The target was a MalT-like TPR region domain-containing protein from unclassified Candidatus Rokubacteria, possibly just one domain of it: MAGQEPAEPAAVLERLGEALALAAELSMRPEVAHCHFSLGKLYRRIGKTEQAQEHLTTATTMFREMDMRFWLAQAERELGKVTL

The starting design was a 93-residue minibinder: EEEEEEFEELEEILEELKELRRKTNNAKTRKILAAYILALAIYLANAEIDAADAGDPDNPGMVIQILKKFKDSDFGKKHYKKIIRILKKLLKK

The predicted pose of the binder on its target:
């Protein structure tokens, strides 16, 4: 059994949603991109592939614009998992 | 020391940060607290998500860098060393 599903997906979703809203309000772009990346991973894990693809595509675009190469590679890898 | 105990401490600190920010009206202080809140919230969420995928400590370095920027604030002086110690232990894994 997958013994480490996030302990409560709704709680993790809520935490990330609050972080995304705060980062966006303050224009903290690296943090916005990281929130999208994390939301994409979470949505994939809970089977919501359309939301996962939307968030990971956003994260990929933002990491590329900011030249965050390590995180871009991570986001591209995660996006590949969703599109399979 | 157990990683779960250290994660629980970081979660308590996150809630303290949110409460402190809610009570603070100073714009500079609120922005500093937001940076701490964002760093911890993102790290904790990824740790739960990545634990199911064999854990990857990629985020502790970013969190440590953000926290270093705030070490001289009132919150930073109080909590900085504890937070940094916990994150460095997690980063080694």
């Amino acid at each position: 059994m997958a013994g480490q599903e996030p302990a409560e997906p709704a709680a993790v979703l809520e935490r990330l949603g609050e972080a995304l809203a705060l980062a966006a309000e303050l224009s903290m772009r690296p943090e916005v991109a990281h929130c999208h990346f994390s939301l994409g991973k979470l949505y994939r894990r809970i089977g919501k592939t359309e939301q996962a693809q939307e968030h990971l595509t956003t994260a990929t675009t933002m990491f590329r614009e900011m030249d965050m190469r390590f995180w871009l590679a991570q986001a591209e890898r995660e996006l590949g998992k969703v599109t399979l | 020391e157990e990683e779960e105990e250290e994660f629980e401490e970081l979660e308590e600190i996150l809630e303290e940060l949110k409460e402190l920010r809610r009570k603070t009206n100073n714009a500079k202080t609120r922005k500093i607290l937001a940076a701490y809140i964002l760093a911890l919230a993102i790290y904790l969420a990824n740790a739960e998500i990545d634990a199911a995928d064999a854990g990857d400590p990629d985020n502790p370095g970013m969190v440590i860098q953000i926290l270093k920027k705030f070490k001289d604030s009132d919150f930073g002086k109080k909590h900085y060393k504890k937070i940094i110690r916990i994150l460095k232990k997690l980063l080694k894994k």

The site was a largely helical face of the target, where nonpolar residues such as Val12, Leu16, Ala19, Leu22 and Met28 lay among charged ones such as Arg15, Glu18, Glu31 and Lys41. The binder covered it mainly with helix 2, while helix 1 offered a salt bridge to target Glu18 and helix 3 reached target Trp71. All structures here were computed, as was every verdict on whether binding rose, fell or held; nothing was measured. Each mutant was made from the best binder so far, the incumbent, and compared with it.

A34Y enlarged an alanine on helix 2 that rested against target Leu22. The mutant was predicted to rank far below the incumbent, still the starting design. It could not be placed reliably on the target, so there were no new contacts to read. Probably the space here could not take a phenol ring without pushing the helix away.

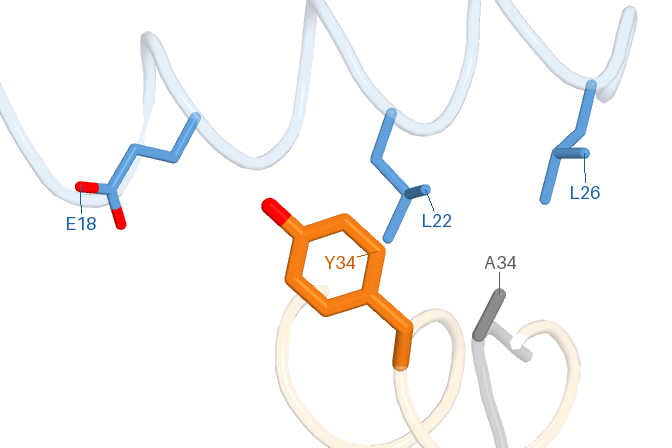
A34Y laid onto the earlier design's pose near target Glu18, Leu22 and Leu26, with the old side chain gray, the new one orange and target residues blue. Only one of the repeated predictions is pictured each time, with dashes for its possible hydrogen bonds; some don't hold up in repeat predictions, and the text doesn't count them.

A41L replaced another helix 2 alanine, this one lying against target Arg15. The complex was predicted to form more readily, and the mutant became the incumbent. Leu41 kept that contact and reached target Glu18 and Ala19, plausibly filling room that a methyl group had left empty. The surroundings shifted too: binder Arg21 gained a salt bridge to target Glu25, and binder Ala34 and Ile37 settled against target Leu26 and Leu22, respectively. Meanwhile target His34 lost its packing with binder Ile42, target Lys41 its hydrogen bond with binder Asn46, and target Arg44 its salt bridge with binder Asp53.

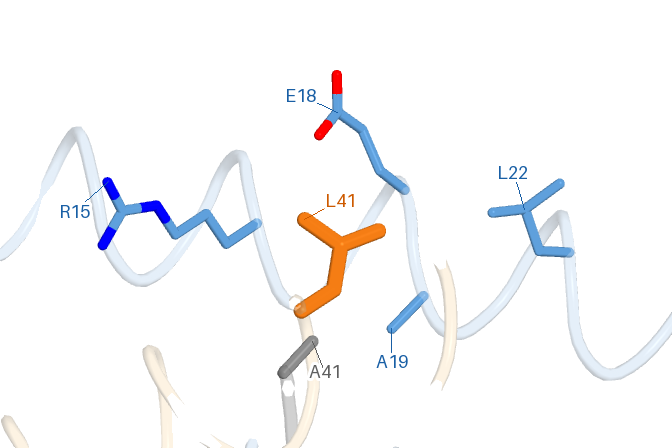
A41L with target Arg15, Glu18, Ala19 and Leu22.

On helix 3, N59I changed an asparagine that by now only grazed target Trp71. With it in place, the binder was predicted to outperform the incumbent, and it took over, carrying Leu41 along. Ile59 packed against the tryptophan, whose broad indole ring likely suited a hydrocarbon neighbour better than an amide.

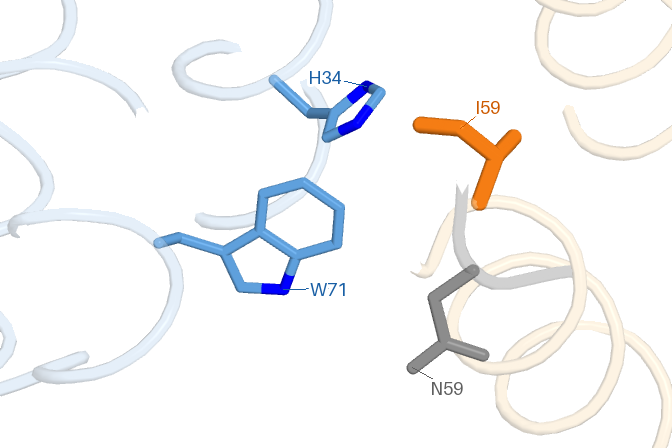
N59I with target His34 and Trp71.

D53L removed a helix 2 carboxylate that, in this incumbent, was again paired with target Arg44. Its predicted standing was about level, and Asp53 stayed. The leucine lay against target Arg45 instead. An exposed salt bridge often contributes little, and packing on an arginine's aliphatic stem may have been a fair exchange.

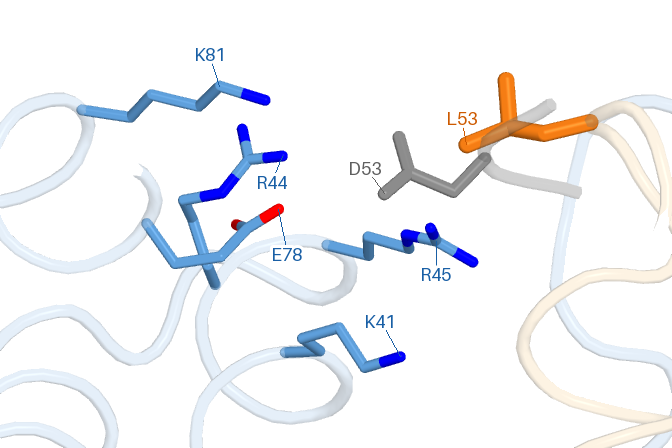
D53L with target Lys41, Arg44, Arg45, Glu78 and Lys81.

L38G stripped the side chain from a helix 2 leucine nestled among target Ala19, Leu22, Ala23, Met28 and Glu31. The complex was predicted to form less readily. Glycine only brushed target Ala19 and Leu22, presumably leaving a mostly nonpolar hollow unfilled, and its flexibility may also have loosened the helix.

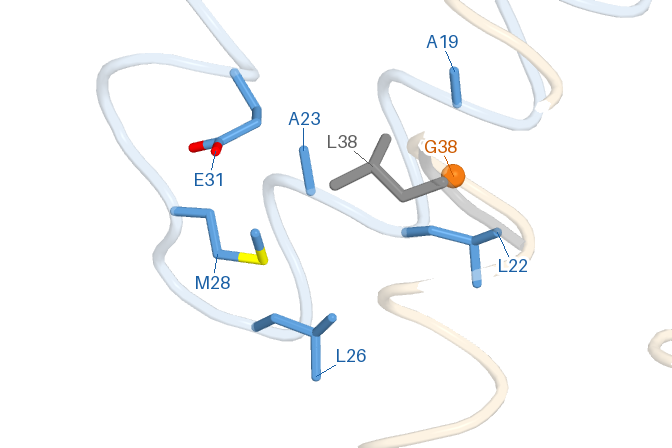
L38G with target Ala19, Leu22, Ala23, Leu26, Met28 and Glu31.

M62Q altered a helix 3 methionine that lay against target His34 and Trp71. With glutamine there, the binder was predicted to underperform the incumbent. The new side chain made only glancing contact with target Pro30, Glu31, His34 and Met68. Though similar in length, an amide was probably a poorer partner than a thioether for the two aromatic rings.

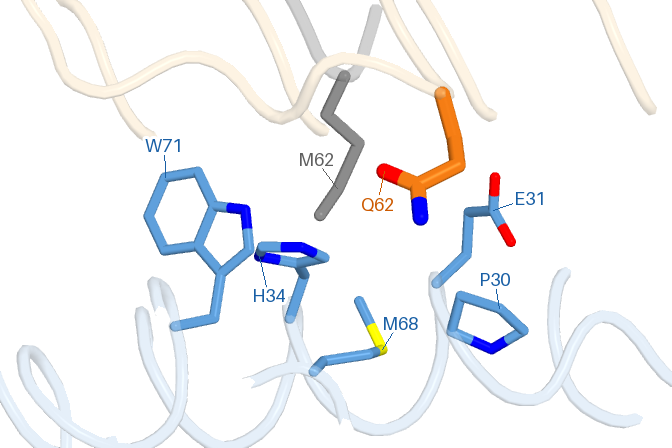
M62Q with target Pro30, Glu31, His34, Met68 and Trp71.

A52M lengthened a helix 2 alanine that just reached target Arg45. This mutant ranked below the incumbent in the prediction. Met52 found target Pro9 and Leu42, but binder Met62 lost its packing on target His34, and binder Ile66 its packing on target Glu31. The added bulk may have tilted the binder, buying contact on helix 2 at the expense of helix 3.

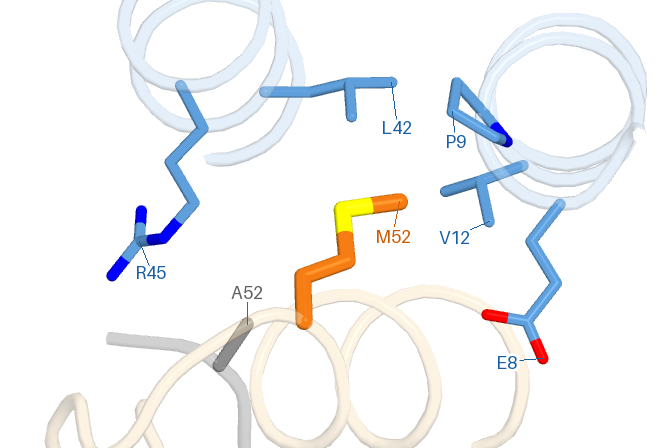
A52M with target Glu8, Pro9, Val12, Leu42 and Arg45.

M62F put an aromatic ring in place of the methionine contacting target His34 and Trp71. The modelled complex formed less readily. Phe62 packed on target Glu31 and His34 but, like the glutamine, not on Trp71. Being nonpolar was apparently not enough; methionine's flexibility may have let it fit where a rigid ring could not.

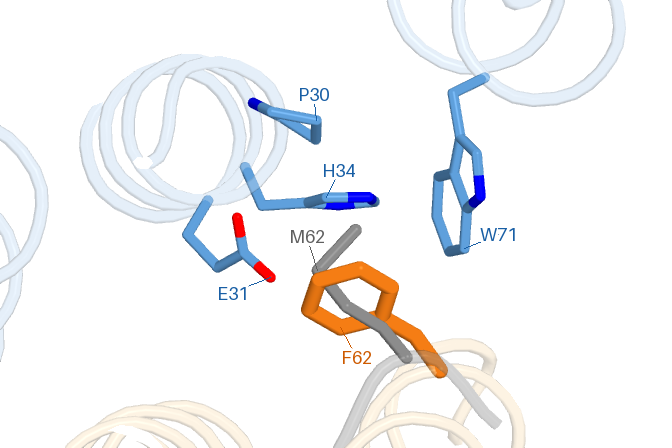
M62F with target Pro30, Glu31, His34 and Trp71.

A52G removed the methyl group that skimmed target Arg45. So altered, the binder was predicted to match the incumbent, which kept its alanine. Gly52 made no lasting contact with the target. Taken with the methionine, this suggested a position that contributed little but tolerated bulk poorly.

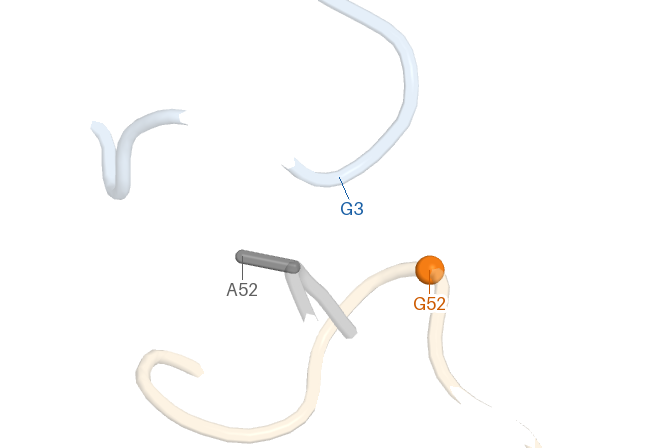
A52G near target Gly3, with the old binder laid onto the new pose.

On helix 1, R21K exchanged the arginine paired with target Glu25 for another cation. The computed standing was about the same, and Arg21 remained. Lysine held no steady contact with the target, so that salt bridge seemed dispensable, and was probably not the main reason A41L had helped.

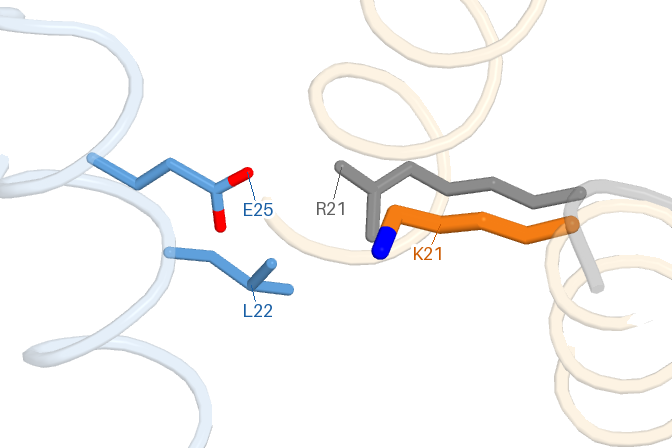
R21K with target Leu22 and Glu25.

L38N put an amide of roughly similar shape where leucine sat among target Ala19, Leu22, Ala23, Met28 and Glu31. The complex was predicted to form far less readily. Asn38 hydrogen-bonded to the backbone of target Ala19 and still packed on Met28 and Glu31, but lost Leu22 and Ala23. The hydrogen bond likely could not repay the cost of taking an amide out of water, which would explain why this fared worse even than glycine.

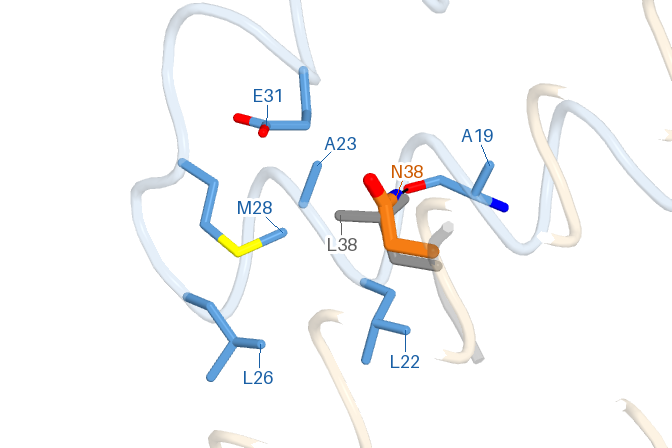
L38N with target Ala19, Leu22, Ala23, Leu26, Met28 and Glu31.

I66V shortened, by one carbon, a helix 3 isoleucine resting on target Met28 and Glu31. With valine in place, the binder was expected to fall short of the incumbent. Val66 retained target Glu31 but no longer reached Met28, and that lost nonpolar contact was the likely cost.

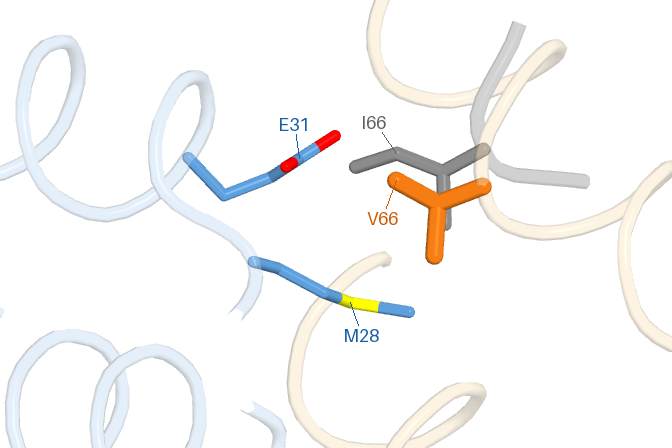
I66V with target Met28 and Glu31.

D58N neutralized a helix 3 aspartate lying against target Phe70 and Trp71. Its predicted standing was level with the incumbent, and it was not kept. Asparagine packed on the same rings, suggesting that shape counted for more here than charge.

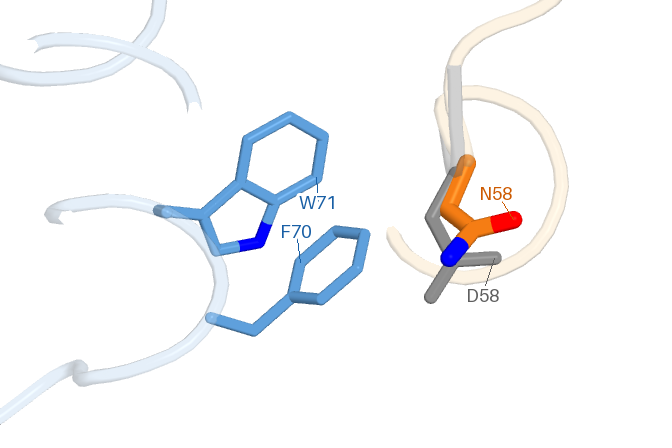
D58N with target Phe70 and Trp71.

L41I swapped the leucine against target Arg15, Glu18 and Ala19 for its isomer. The complex was predicted to form less readily. Ile41 held target Arg15 and Ala19 but traded Glu18 for Leu16, and binder Leu44 lost its packing on target Arg15. Since leucine had bettered both alanine and isoleucine, the spot seemed to need volume, with the branch set away from the backbone.

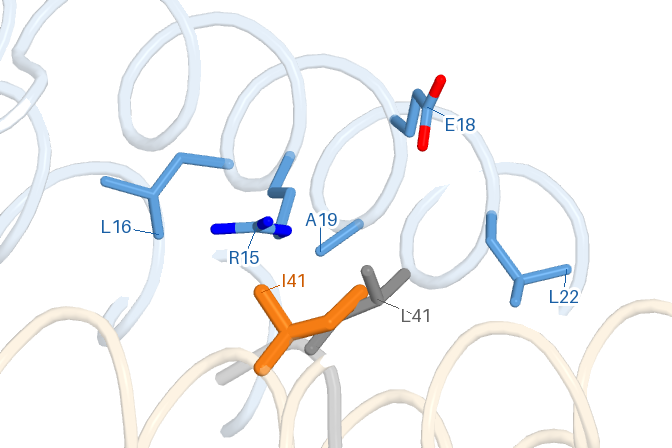
L41I with target Arg15, Leu16, Glu18, Ala19 and Leu22.

H79Y changed a histidine on helix 4 that had no steady contact with the target. With tyrosine there, the binder was predicted to outperform the incumbent and replaced it, keeping Leu41 and Ile59. Tyr79 stayed clear of the target too, so the contacts did not explain the gain; an effect on the binder's own fold is only a guess.

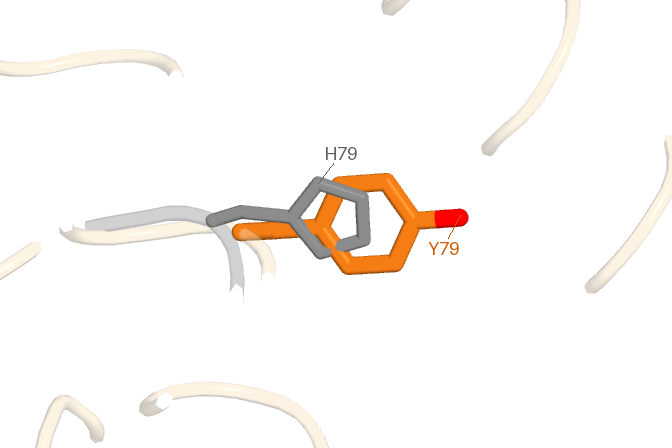
H79Y, with no target residue close enough to be drawn.

L44V trimmed a helix 2 leucine that lay along target Arg15. The prediction put this mutant behind the new incumbent. Valine still packed on the arginine, and binder Glu48 even gained a salt bridge to it. A shorter side chain may have covered the arginine's stem less well, and valine is also less comfortable in a helix.

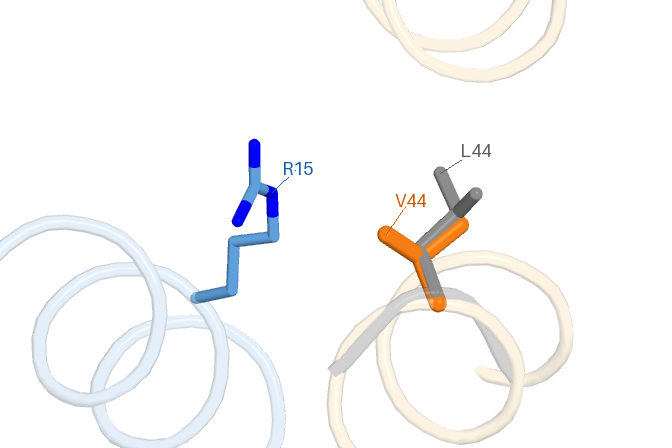
L44V with target Arg15.

K69Q removed the charge from a helix 3 lysine with no persistent target contact. The complex was predicted to form about as readily, and Lys69 was retained. Glutamine merely brushed target Met28, apparently too lightly to matter.

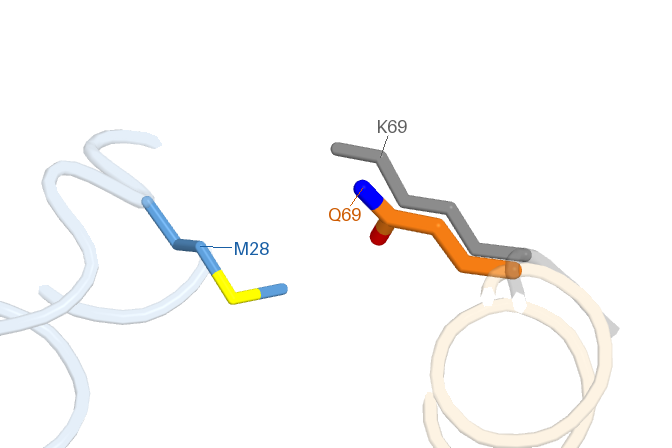
K69Q with target Met28.

L44Y offered a large aromatic side chain in place of the leucine along target Arg15. With it, the binder was predicted to underperform the incumbent. Tyrosine also packed on the arginine, so the contacts alone gave no explanation. With a smaller and a larger residue both behind, leucine's particular fit and its liking for helices may have mattered.

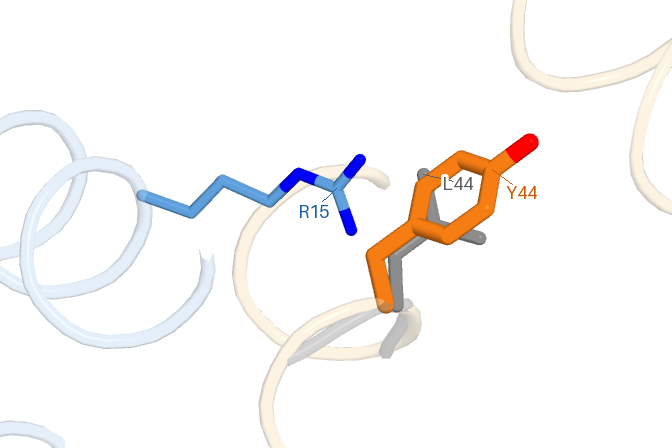
L44Y with target Arg15.

L38M put a flexible, unbranched side chain where leucine met target Ala19, Leu22, Ala23, Met28 and Glu31. Its computed standing matched the incumbent's, and Leu38 stayed. Methionine kept all those partners and added target Leu26, while binder Ile42 gained packing on target Cys35. The extra contacts brought no evident gain, but beside glycine and asparagine the result suggested that this hollow chiefly needed nonpolar bulk.

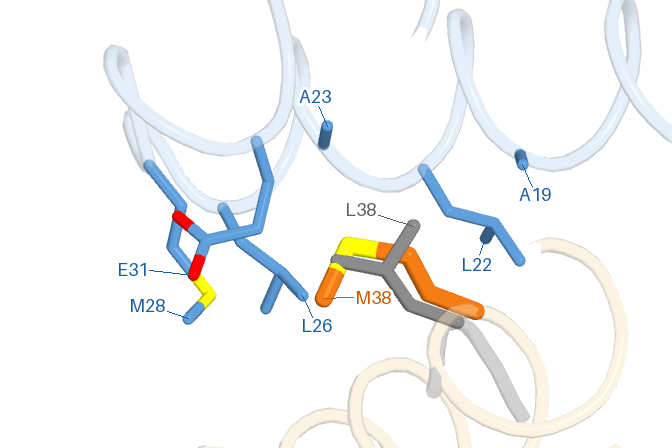
L38M with target Ala19, Leu22, Ala23, Leu26, Met28 and Glu31.

The best design overall carried A41L, N59I and H79Y, and was predicted to be far better than the start, with a confidently modelled interface: EEEEEEFEELEEILEELKELRRKTNNAKTRKILAAYILALLIYLANAEIDAADAGDPDIPGMVIQILKKFKDSDFGKKYYKKIIRILKKLLKK

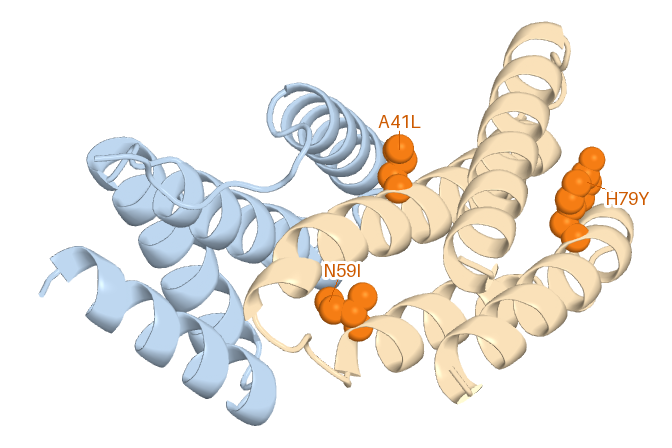
The whole final complex, with the target pale blue, the binder pale orange and side chains that differ from the start as orange spheres.

What the predictions favored for this target was well-fitted nonpolar packing along binder helix 2. Position 38 needed leucine or methionine in the hollow around target Ala19, Leu22, Ala23 and Met28. Positions 41 and 44 did best with leucine beside target Arg15, and position 34 with alanine near target Leu22 and Leu26. On helix 3, the predictions preferred methionine at 62 against target His34 and isoleucine at 66, long enough to reach target Met28. They also preferred isoleucine at 59 and tyrosine at 79, though the final model showed Ile59 no longer packing on target Trp71 and Tyr79 away from the interface.

The charges on binder Arg21, Asp53, Asp58 and Lys69 could each be changed or disengaged with little predicted effect, while other polar contacts, such as binder Asn46 with target Ser38 and binder Asp50 with target Lys41, were never tested by mutation. The predictions argued against bulk at 34 or 52, glycine or a polar group at 38, an amide or a rigid ring at 62, β-branching at 41 or 44, tyrosine at 44, and a shorter side chain at 66.